The site on this shufflon-specific DNA recombinase from Pseudomonas viridiflava is mostly helical and crowded with charged side chains, with a few hydrophobic ones among them. A nanobody has to find nonpolar surface to cover while compensating any polar groups it pulls out of water. All structures and binding effects here are computed, and none has been tested experimentally.

Target sequence: MIESEIDRGICVSRFEAERTAFHQLIDRYISEIAPKHKGAYSEIKRLEALKRHPLATRIVATLTSSAFARYRDERLNIRKGNTVKRELALFQCVIEVARREWGIHLAENPVRMVSRPSYNDERSRRLDPIEEHICSVP

Starting nanobody: QVKLEESGGGLVQAGGSLRLSCAASGRTSSLTYMGWFRQTPGKERELVAAINLNFGSPHYADSVKGRFTISRDNAKSTVYLQMNSLKPEDTAVYYCAAGSTLLDPDYWGPGTQVTVSS

Predicted starting complex, target first:
């Protein structure tokens, strides 16, 4: 008997993560989640810009915290820390919704472990008790 | 290259209905979104409705939610916009649009006029 009835739930969930490119999750988020948020237009524009990064072409199961850390470091050469923090938060939210609601099995969210950059203008910044918008998921 | 051709526009009385069709031909496998934008004279094109071709998820502008329905026939690469309860402010040139992004399409049709008389 092969693992003959391969637990269909487990097999399907892992199969989906191994077949799905990250940009497909971003597109689903744009279609189903972002429109419900305040400021949806701006959020969608940012997400569409993020889709242009090569990271978005990766198969979801291959995404690692080191890949997102490299993304952060690369982007900090071009953009301010607040902008990069916002980009990482969007990546994190996309993956978290996919894990919770779309059956994409990943043991953990790889973006969550990536340290965030400081704001570039720290003199004017107060303490931000909650700097990252974890997706407003139920 | 992708070519888009709209049909179904015309003149209709307020409260009436129209159905727009858009047929895509050419290298359509690269498309992620198809949908409709509209433009009135002197204004920028605005998104009306679009559908994600991989997941079938629709997106609607707030001004048309509940009145317009977007759908598609994957076998023909055709997208439809059912427009019900039409209002005079829906009067515009409607453009079929397609591409890899929702808000910045790569391809545009020639446009079809929709006129809603009061």
């Amino acid at each position: 008997m092969i693992e003959s009835e391969i637990d269909r739930g487990i097999c399907v969930s892992r199969f989906e993560a191994e077949r799905t490119a990250f940009h497909q999750l971003i597109d689903r988020y744009i279609s189903e989640i972002a429109p419900k948020h305040k400021g949806a237009y701006s959020e969608i524009k940012r997400l569409e810009a993020l889709k242009r990064h090569p990271l978005a072409t990766r198969i979801v199961a291959t995404l690692t915290s080191s890949a997102f850390a490299r993304y952060r470091d690369e982007r900090l050469n071009i953009r301010k820390g607040n902008t990069v923090k916002r980009e990482l938060a969007l990546f994190q939210c996309v993956i978290e919704v996919a894990r919770r609601e779309w059956g994409i099995h990943l043991a953990e969210n790889p973006v969550r472990m990536v340290s965030r950059p400081s704001y570039n203008d720290e003199r004017s910044r107060r303490l931000d008790p909650i700097e990252e918008h974890i997706c407003s998921v139920p | 290259q992708v070519k888009l051709e709209e049909s179904g526009g015309g003149l209709v009385q307020a409260g009436g209905s129209l159905r727009l069709s858009c047929a895509a031909s050419g290298r359509t496998s690269s498309l992620t979104y198809m949908g409709w934008f509209r433009q009135t004279p002197g204004k920028e094109r605005e998104l009306v409705a679009a559908i994600n071709l991989n997941f079938g998820s629709p997106h609607y502008a707030d001004s048309v939610k509940g009145r317009f329905t977007i759908s598609r026939d994957n076998a023909k690469s055709t997208v439809y916009l059912q427009m019900n309860s039409l209002k005079p402010e829906d009067t515009a040139v409607y453009y079929c649009a397609a591409g890899s992004t929702l808000l910045d399409p790569d391809y545009w049709g020639p446009g079809t006029q929709v006129t809603v008389s009061s």

Numbering is sequential along each chain. Each trial mutates the nanobody and is compared with the parent, the best design up to that point.

## Trial 1: His59

With leucine in place of His59 in CDR2, predicted affinity rises sharply. Histidine rests against target Pro35, whereas leucine packs on target Ser31. A flexible nonpolar side chain may fit this helix surface better than a polar ring. This becomes the parent.

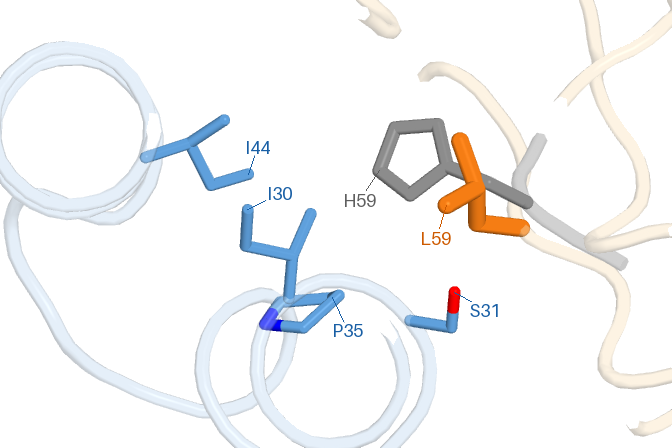
Leucine in place of His59 near target Ser31 and Pro35, with the old side chain gray, the new one orange and target residues blue. The close-ups each come from a single predicted structure, whose polar contacts are dashed; only those that persist from model to model count as bonds in the text.

## Trial 2: Asn52 and Leu103

Lysine in place of Asn52 (CDR2) and tyrosine in place of Leu103 (CDR3) make binding much less likely, by the model. In the parent, Asn52 hydrogen-bonds to target Ser31, while Leu103 packs against target Tyr41, Ile44 and Lys45 and makes a backbone hydrogen bond to Glu48. The variant has no reliable pose, and either larger residue could be responsible.

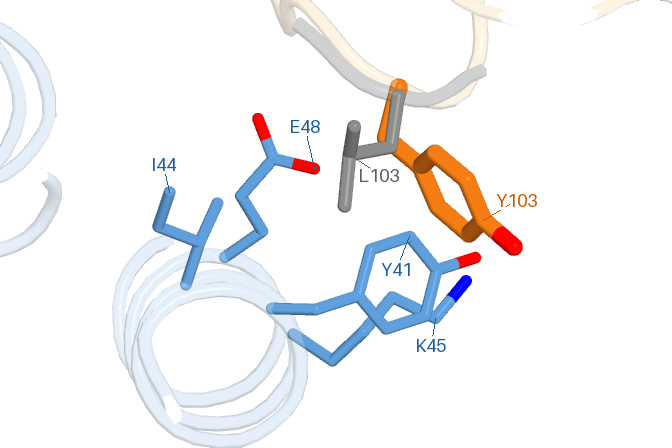
Tyrosine in place of Leu103, overlaid on the parent's pose, near target Tyr41, Ile44, Lys45 and Glu48.

## Trial 3: Ser57 and Ser100

This trial puts histidine in place of Ser57 (CDR2) and lysine in place of Ser100 (CDR3). Predicted affinity falls steeply, and the placement becomes uncertain. The parent's Ser57 packs on and hydrogen-bonds to target Glu32, and its Ser100 backbone bonds to target Lys51. A ring may not reproduce serine's short-range bond, but the two effects cannot be separated.

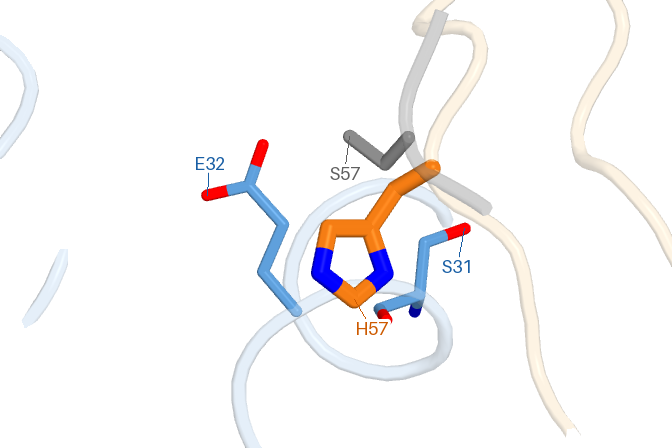
Histidine in place of Ser57, near target Ser31 and Glu32.

## Trial 4: Phe55 and Leu59

With leucine in place of Phe55 and proline in place of Leu59, both in CDR2, the nanobody is far less likely to bind, by the model. No convincing complex emerges. The mutations remove the ring lying against target Arg28 and the leucine against target Ser31, and proline may also distort the backbone.

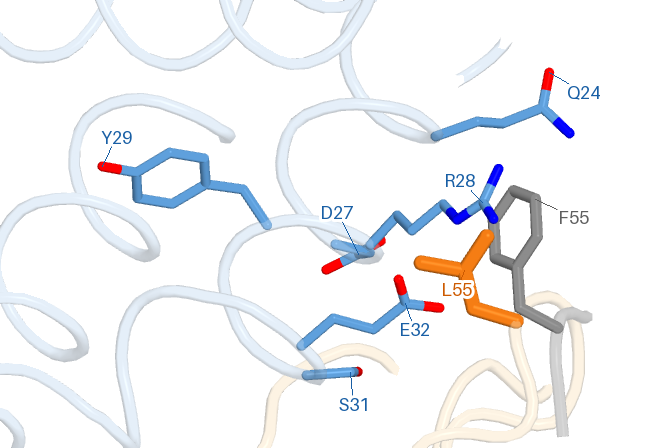
Leucine in place of Phe55, overlaid on the parent's pose, near target Gln24, Arg28 and Glu32.

## Trial 5: Thr101 and Asp104

CDR3 takes lysine in place of Thr101 and tyrosine in place of Asp104, and predicted affinity drops heavily. In the parent, Thr101 packs on target Glu48 and Asp104 has no stable contact. The variant cannot be placed reliably. Making the loop more positive near target Lys51 and Arg52 could be the problem.

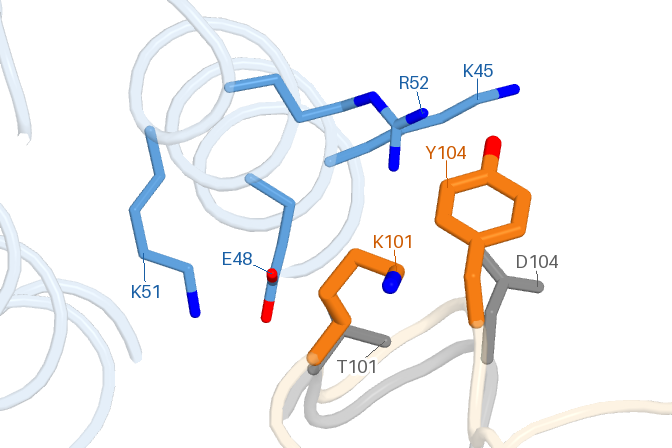
Lysine in place of Thr101 and tyrosine in place of Asp104, near target Glu48, Lys51 and Arg52.

## Trial 6: Leu59 and Leu102

Tyrosine in place of Leu59 and phenylalanine in place of Leu102 (CDR3) bring a large fall in predicted affinity. The parent's Leu102 packs on target Ile44 and bonds through its backbone to Glu48, while Leu59 covers target Ser31. With no dependable pose to inspect, crowding by either ring is only a guess.

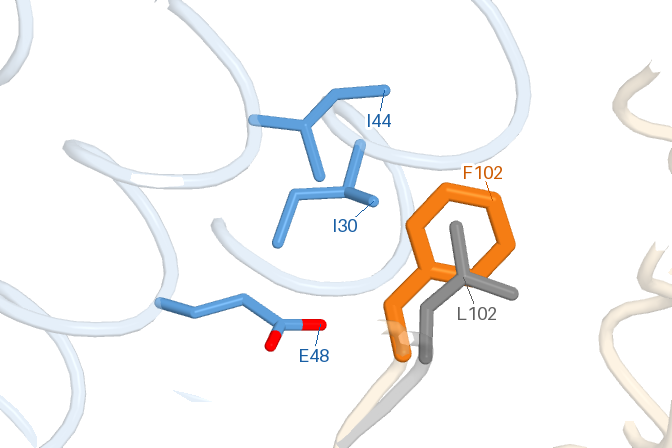
Phenylalanine in place of Leu102, near target Ile30, Ile44 and Glu48.

## Trial 7: Leu103

Valine in place of Leu103 leaves the nanobody much less likely to bind, by the model, and without a trustworthy pose. Valine is still hydrophobic, but it is shorter and branches closer to the backbone, so it probably cannot span target Tyr41, Ile44 and Lys45 as leucine does.

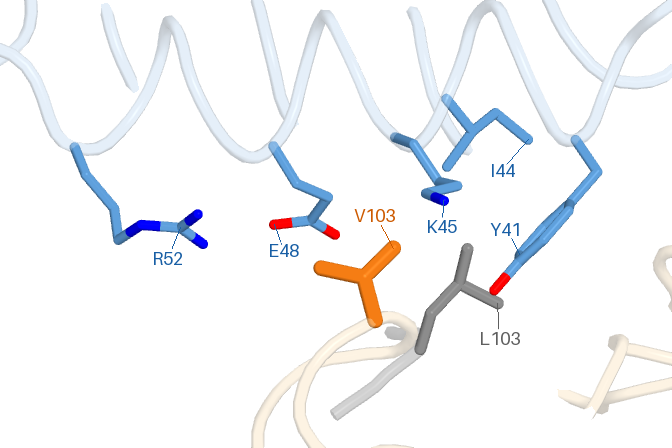
Valine in place of Leu103, near target Tyr41, Ile44 and Lys45.

## Trial 8: Phe55

Given tyrosine in place of Phe55, predicted affinity rises substantially. Both rings pack on target Arg28, as suits an arginine's flat guanidinium group. Meanwhile, the nanobody's Asn52 trades its hydrogen bond to target Ser31 for one to the backbone of target Asp27. The hydroxyl may suit these polar surroundings, though the contacts don't fully explain the gain. Tyr55 is carried forward.

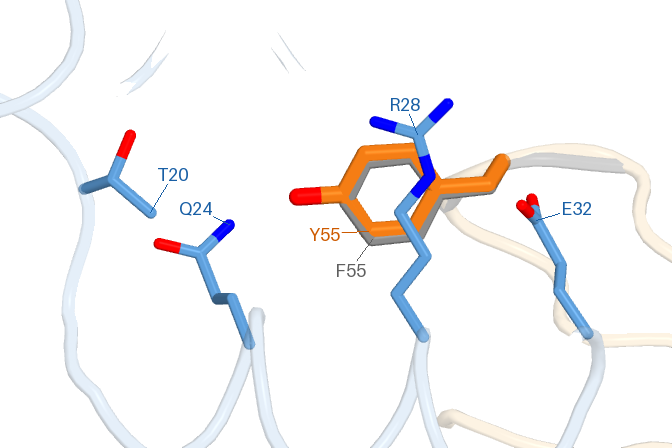
Tyrosine in place of Phe55, near target Gln24, Arg28 and Glu32.

## Trial 9: Leu103

Tryptophan in place of Leu103 sends predicted affinity far down, and the model settles on no pose. The indole is probably too bulky for the patch formed by target Tyr41, Ile44 and Lys45. Together with valine, this suggests that fit matters more than hydrophobicity alone.

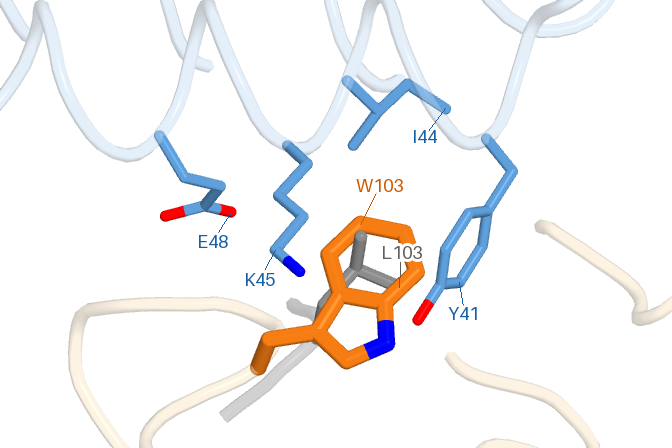
Tryptophan in place of Leu103, near target Tyr41, Ile44 and Lys45.

## Trial 10: Leu59

With alanine in place of Leu59, binding is much less likely, by the model. The methyl group only grazes target Ser31 and Pro35, and the nanobody's Asn52 loses its bond to the target Asp27 backbone. Leucine's reach apparently helps keep CDR2 seated.

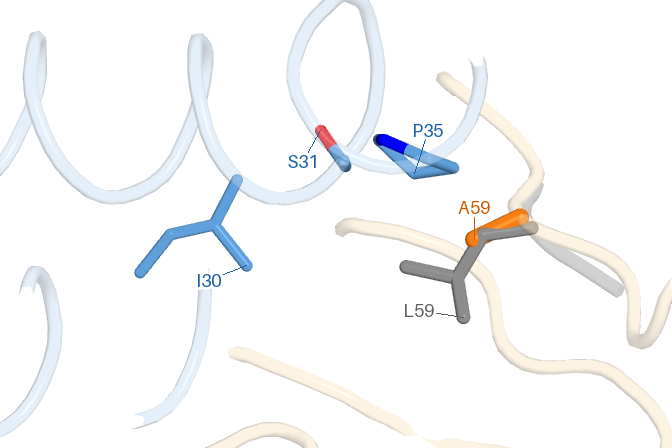
Alanine in place of Leu59, near target Ile30, Ser31 and Pro35.

## Trial 11: Leu103 and Asp104

Isoleucine in place of Leu103, paired with asparagine in place of Asp104, lowers predicted affinity greatly and leaves the pose unresolved. Isoleucine changes the branching presented to target Tyr41, Ile44 and Lys45. Asparagine removes the charge from a residue that only brushes target Glu48 in the parent. Either could matter.

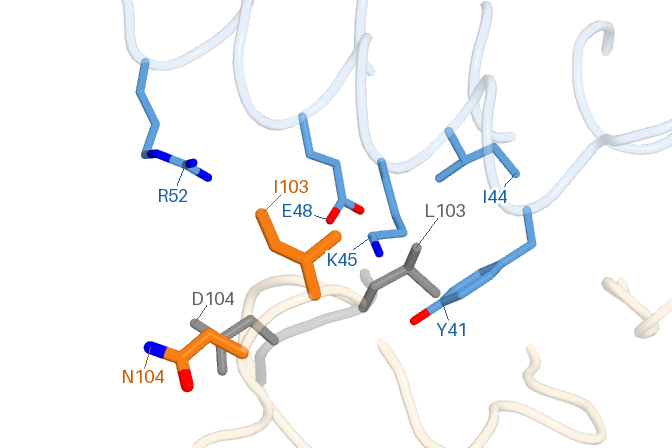
Isoleucine in place of Leu103 and asparagine in place of Asp104, near target Tyr41, Ile44, Glu48 and Arg52.

## Trial 12: Ser100

Arginine in place of Ser100 leaves predicted affinity essentially unchanged. Both residues hydrogen-bond to target Lys51 through the backbone, which probably explains why such a different side chain is tolerated. The parent keeps its serine.

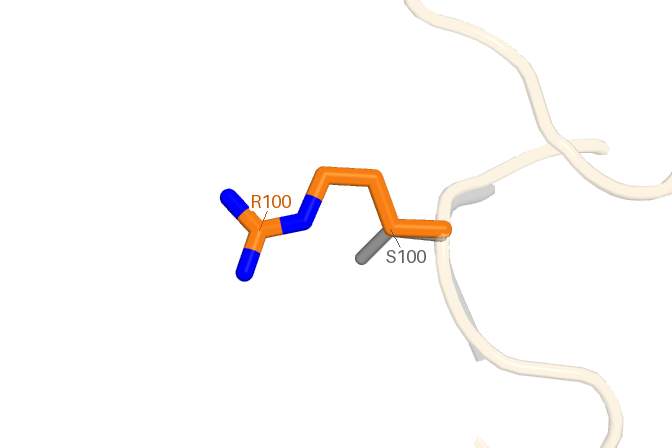
Arginine in place of Ser100, with no target residue close enough to draw.

## Trial 13: Thr32

In CDR1, glutamine in place of Thr32 causes a steep fall in predicted affinity. Threonine sits against target Asp27, and the variant finds no credible pose. The longer side chain may not fit where a compact one does.

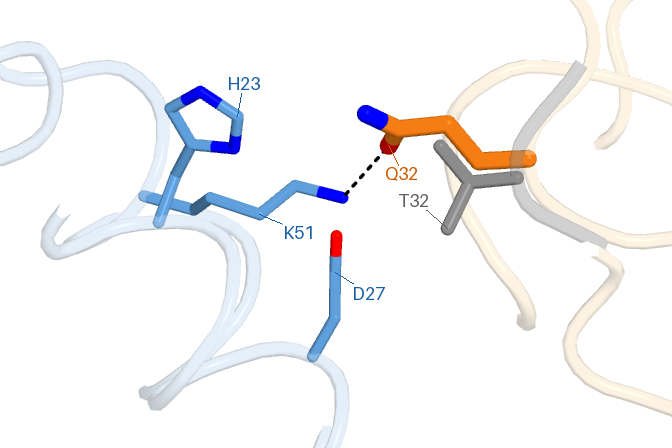
Glutamine in place of Thr32, near target His23, Asp27 and Lys51.

## Trial 14: Leu103

The variant with asparagine in place of Leu103 is far less likely to bind, by the model, and its position is uncertain. Asparagine branches like leucine, but its polar amide is presumably a poor partner for the nonpolar surfaces of target Tyr41, Ile44 and Lys45.

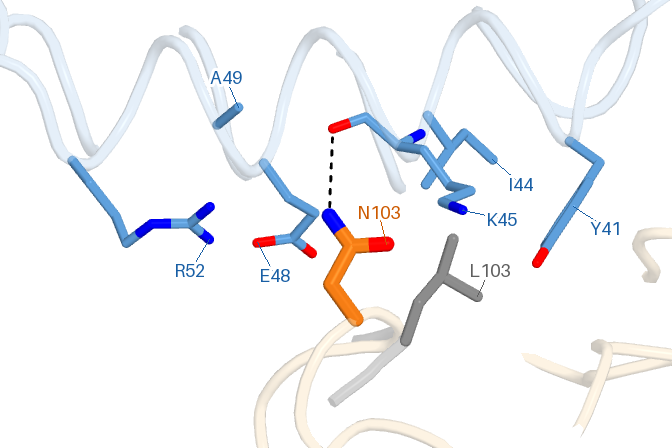
Asparagine in place of Leu103, near target Tyr41, Ile44 and Lys45.

## Trial 15: Ser29 and Thr101

With aspartate in place of Ser29 (CDR1) and phenylalanine in place of Thr101, predicted affinity rises. Neither residue at position 29 holds a target contact. Threonine packs only on target Glu48, while phenylalanine also reaches target Lys51 and Arg52, whose long side chains offer a ring some surface. The nanobody's Asp104 also gains a salt bridge to target Arg52. The contacts point toward Phe101, but neither mutation is tried alone. Both enter the parent.

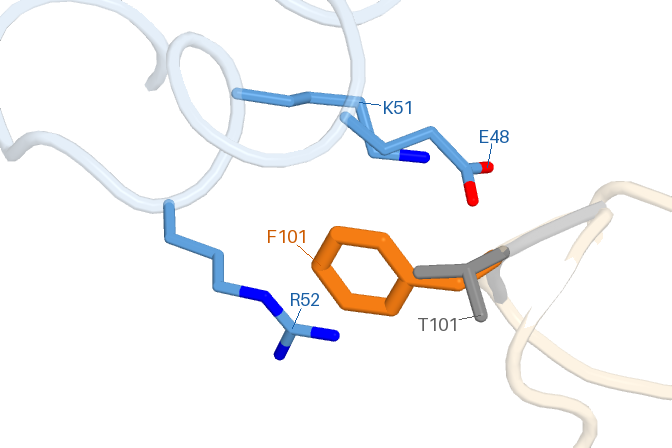
Phenylalanine in place of Thr101, near target Glu48, Lys51 and Arg52.

## Trial 16: Asp104

Predicted affinity falls a long way with glycine in place of Asp104, and no reliable pose remains. Glycine cannot make the salt bridge to target Arg52 and may also loosen CDR3.

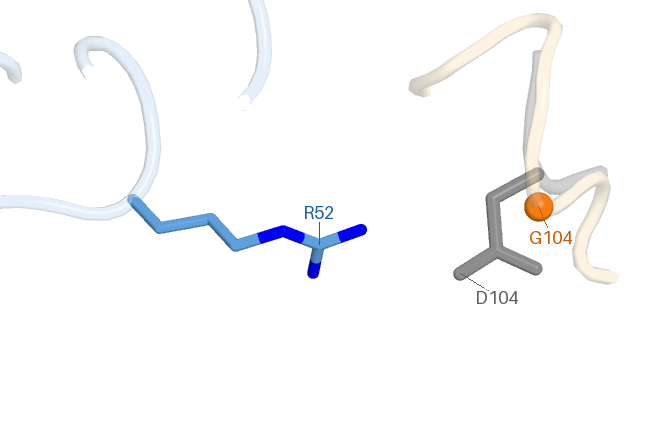
Glycine in place of Asp104, overlaid on the parent's pose, near target Arg52.

## Trial 17: Ser57

Lysine in place of Ser57 makes binding much less likely, by the model. Although its charge looks suited to target Glu32, lysine loses serine's contacts there and just skims target Ser31. The nanobody's Leu59 picks up target Pro35, but Tyr33 and Asn52 both lose their bonds to the target Asp27 backbone. The long side chain seems to displace the nanobody.

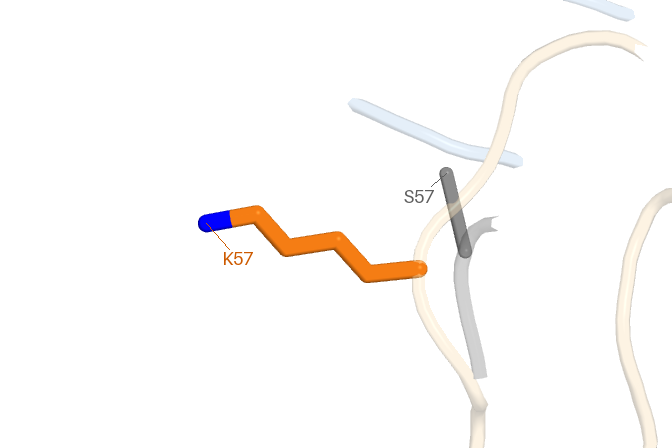
Lysine in place of Ser57, with the parent overlaid on the new pose and no target residue close enough to draw.

## Trial 18: Tyr33

Histidine in place of Tyr33 in CDR1 gives a large drop in predicted affinity. It still packs on and hydrogen-bonds to target Asp27, but lacks tyrosine's bond to that residue's backbone. The nanobody's Asn52 loses its bond there too, Leu59 slips from target Ser31 to Pro35, and Leu102 leaves target Ile44. Tyrosine's longer reach appears to hold the surrounding contacts in register.

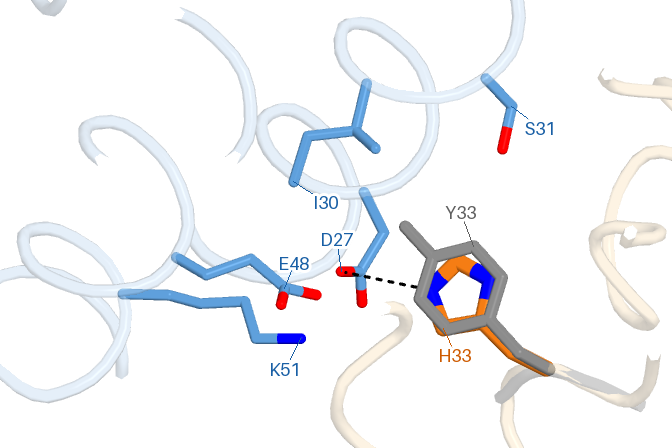
Histidine in place of Tyr33, near target Asp27, Ile30 and Ser31.

## What this target wants

The best design comes from trial 15 and carries Asp29, Tyr55, Leu59 and Phe101. Its modeled interface is confident, and its predicted affinity is far above that of the starting nanobody.

Final nanobody: QVKLEESGGGLVQAGGSLRLSCAASGRTDSLTYMGWFRQTPGKERELVAAINLNYGSPLYADSVKGRFTISRDNAKSTVYLQMNSLKPEDTAVYYCAAGSFLLDPDYWGPGTQVTVSS

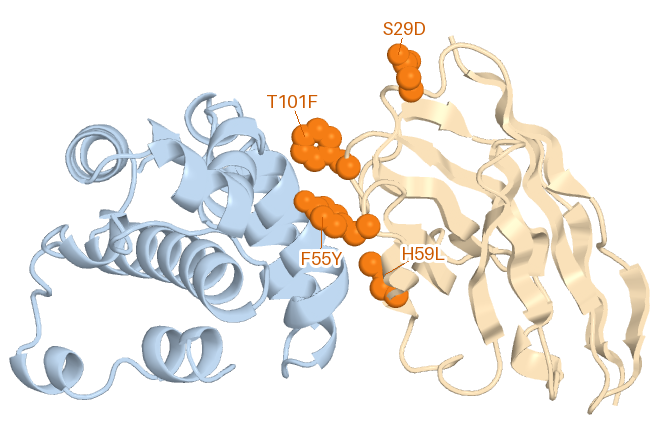
The final complex, with the target pale blue, the nanobody pale orange and the mutated side chains as orange spheres.

Around target Asp27, the predictions favor a compact Thr32 and hydrogen bonds from Tyr33 and Asn52. Along the same helix, they favor Tyr55 against target Arg28, a small Ser57 bonded to target Glu32, and Leu59 over target Ser31.

In CDR3, they favor Leu102 and Leu103 against target Ile44, with both backbones bonded to target Glu48. Position 103 appears to need leucine's particular size, shape and nonpolar character. The best design also lays Phe101 across target Glu48, Lys51 and Arg52 and pairs Asp104 with that arginine, while position 100 accepts serine or arginine.

The predictions argue against shortening Leu59 or Tyr33, lengthening Thr32 or Ser57, replacing Leu103, or stripping the side chain from Asp104. Even an opposite charge is no substitute for a side chain that fits.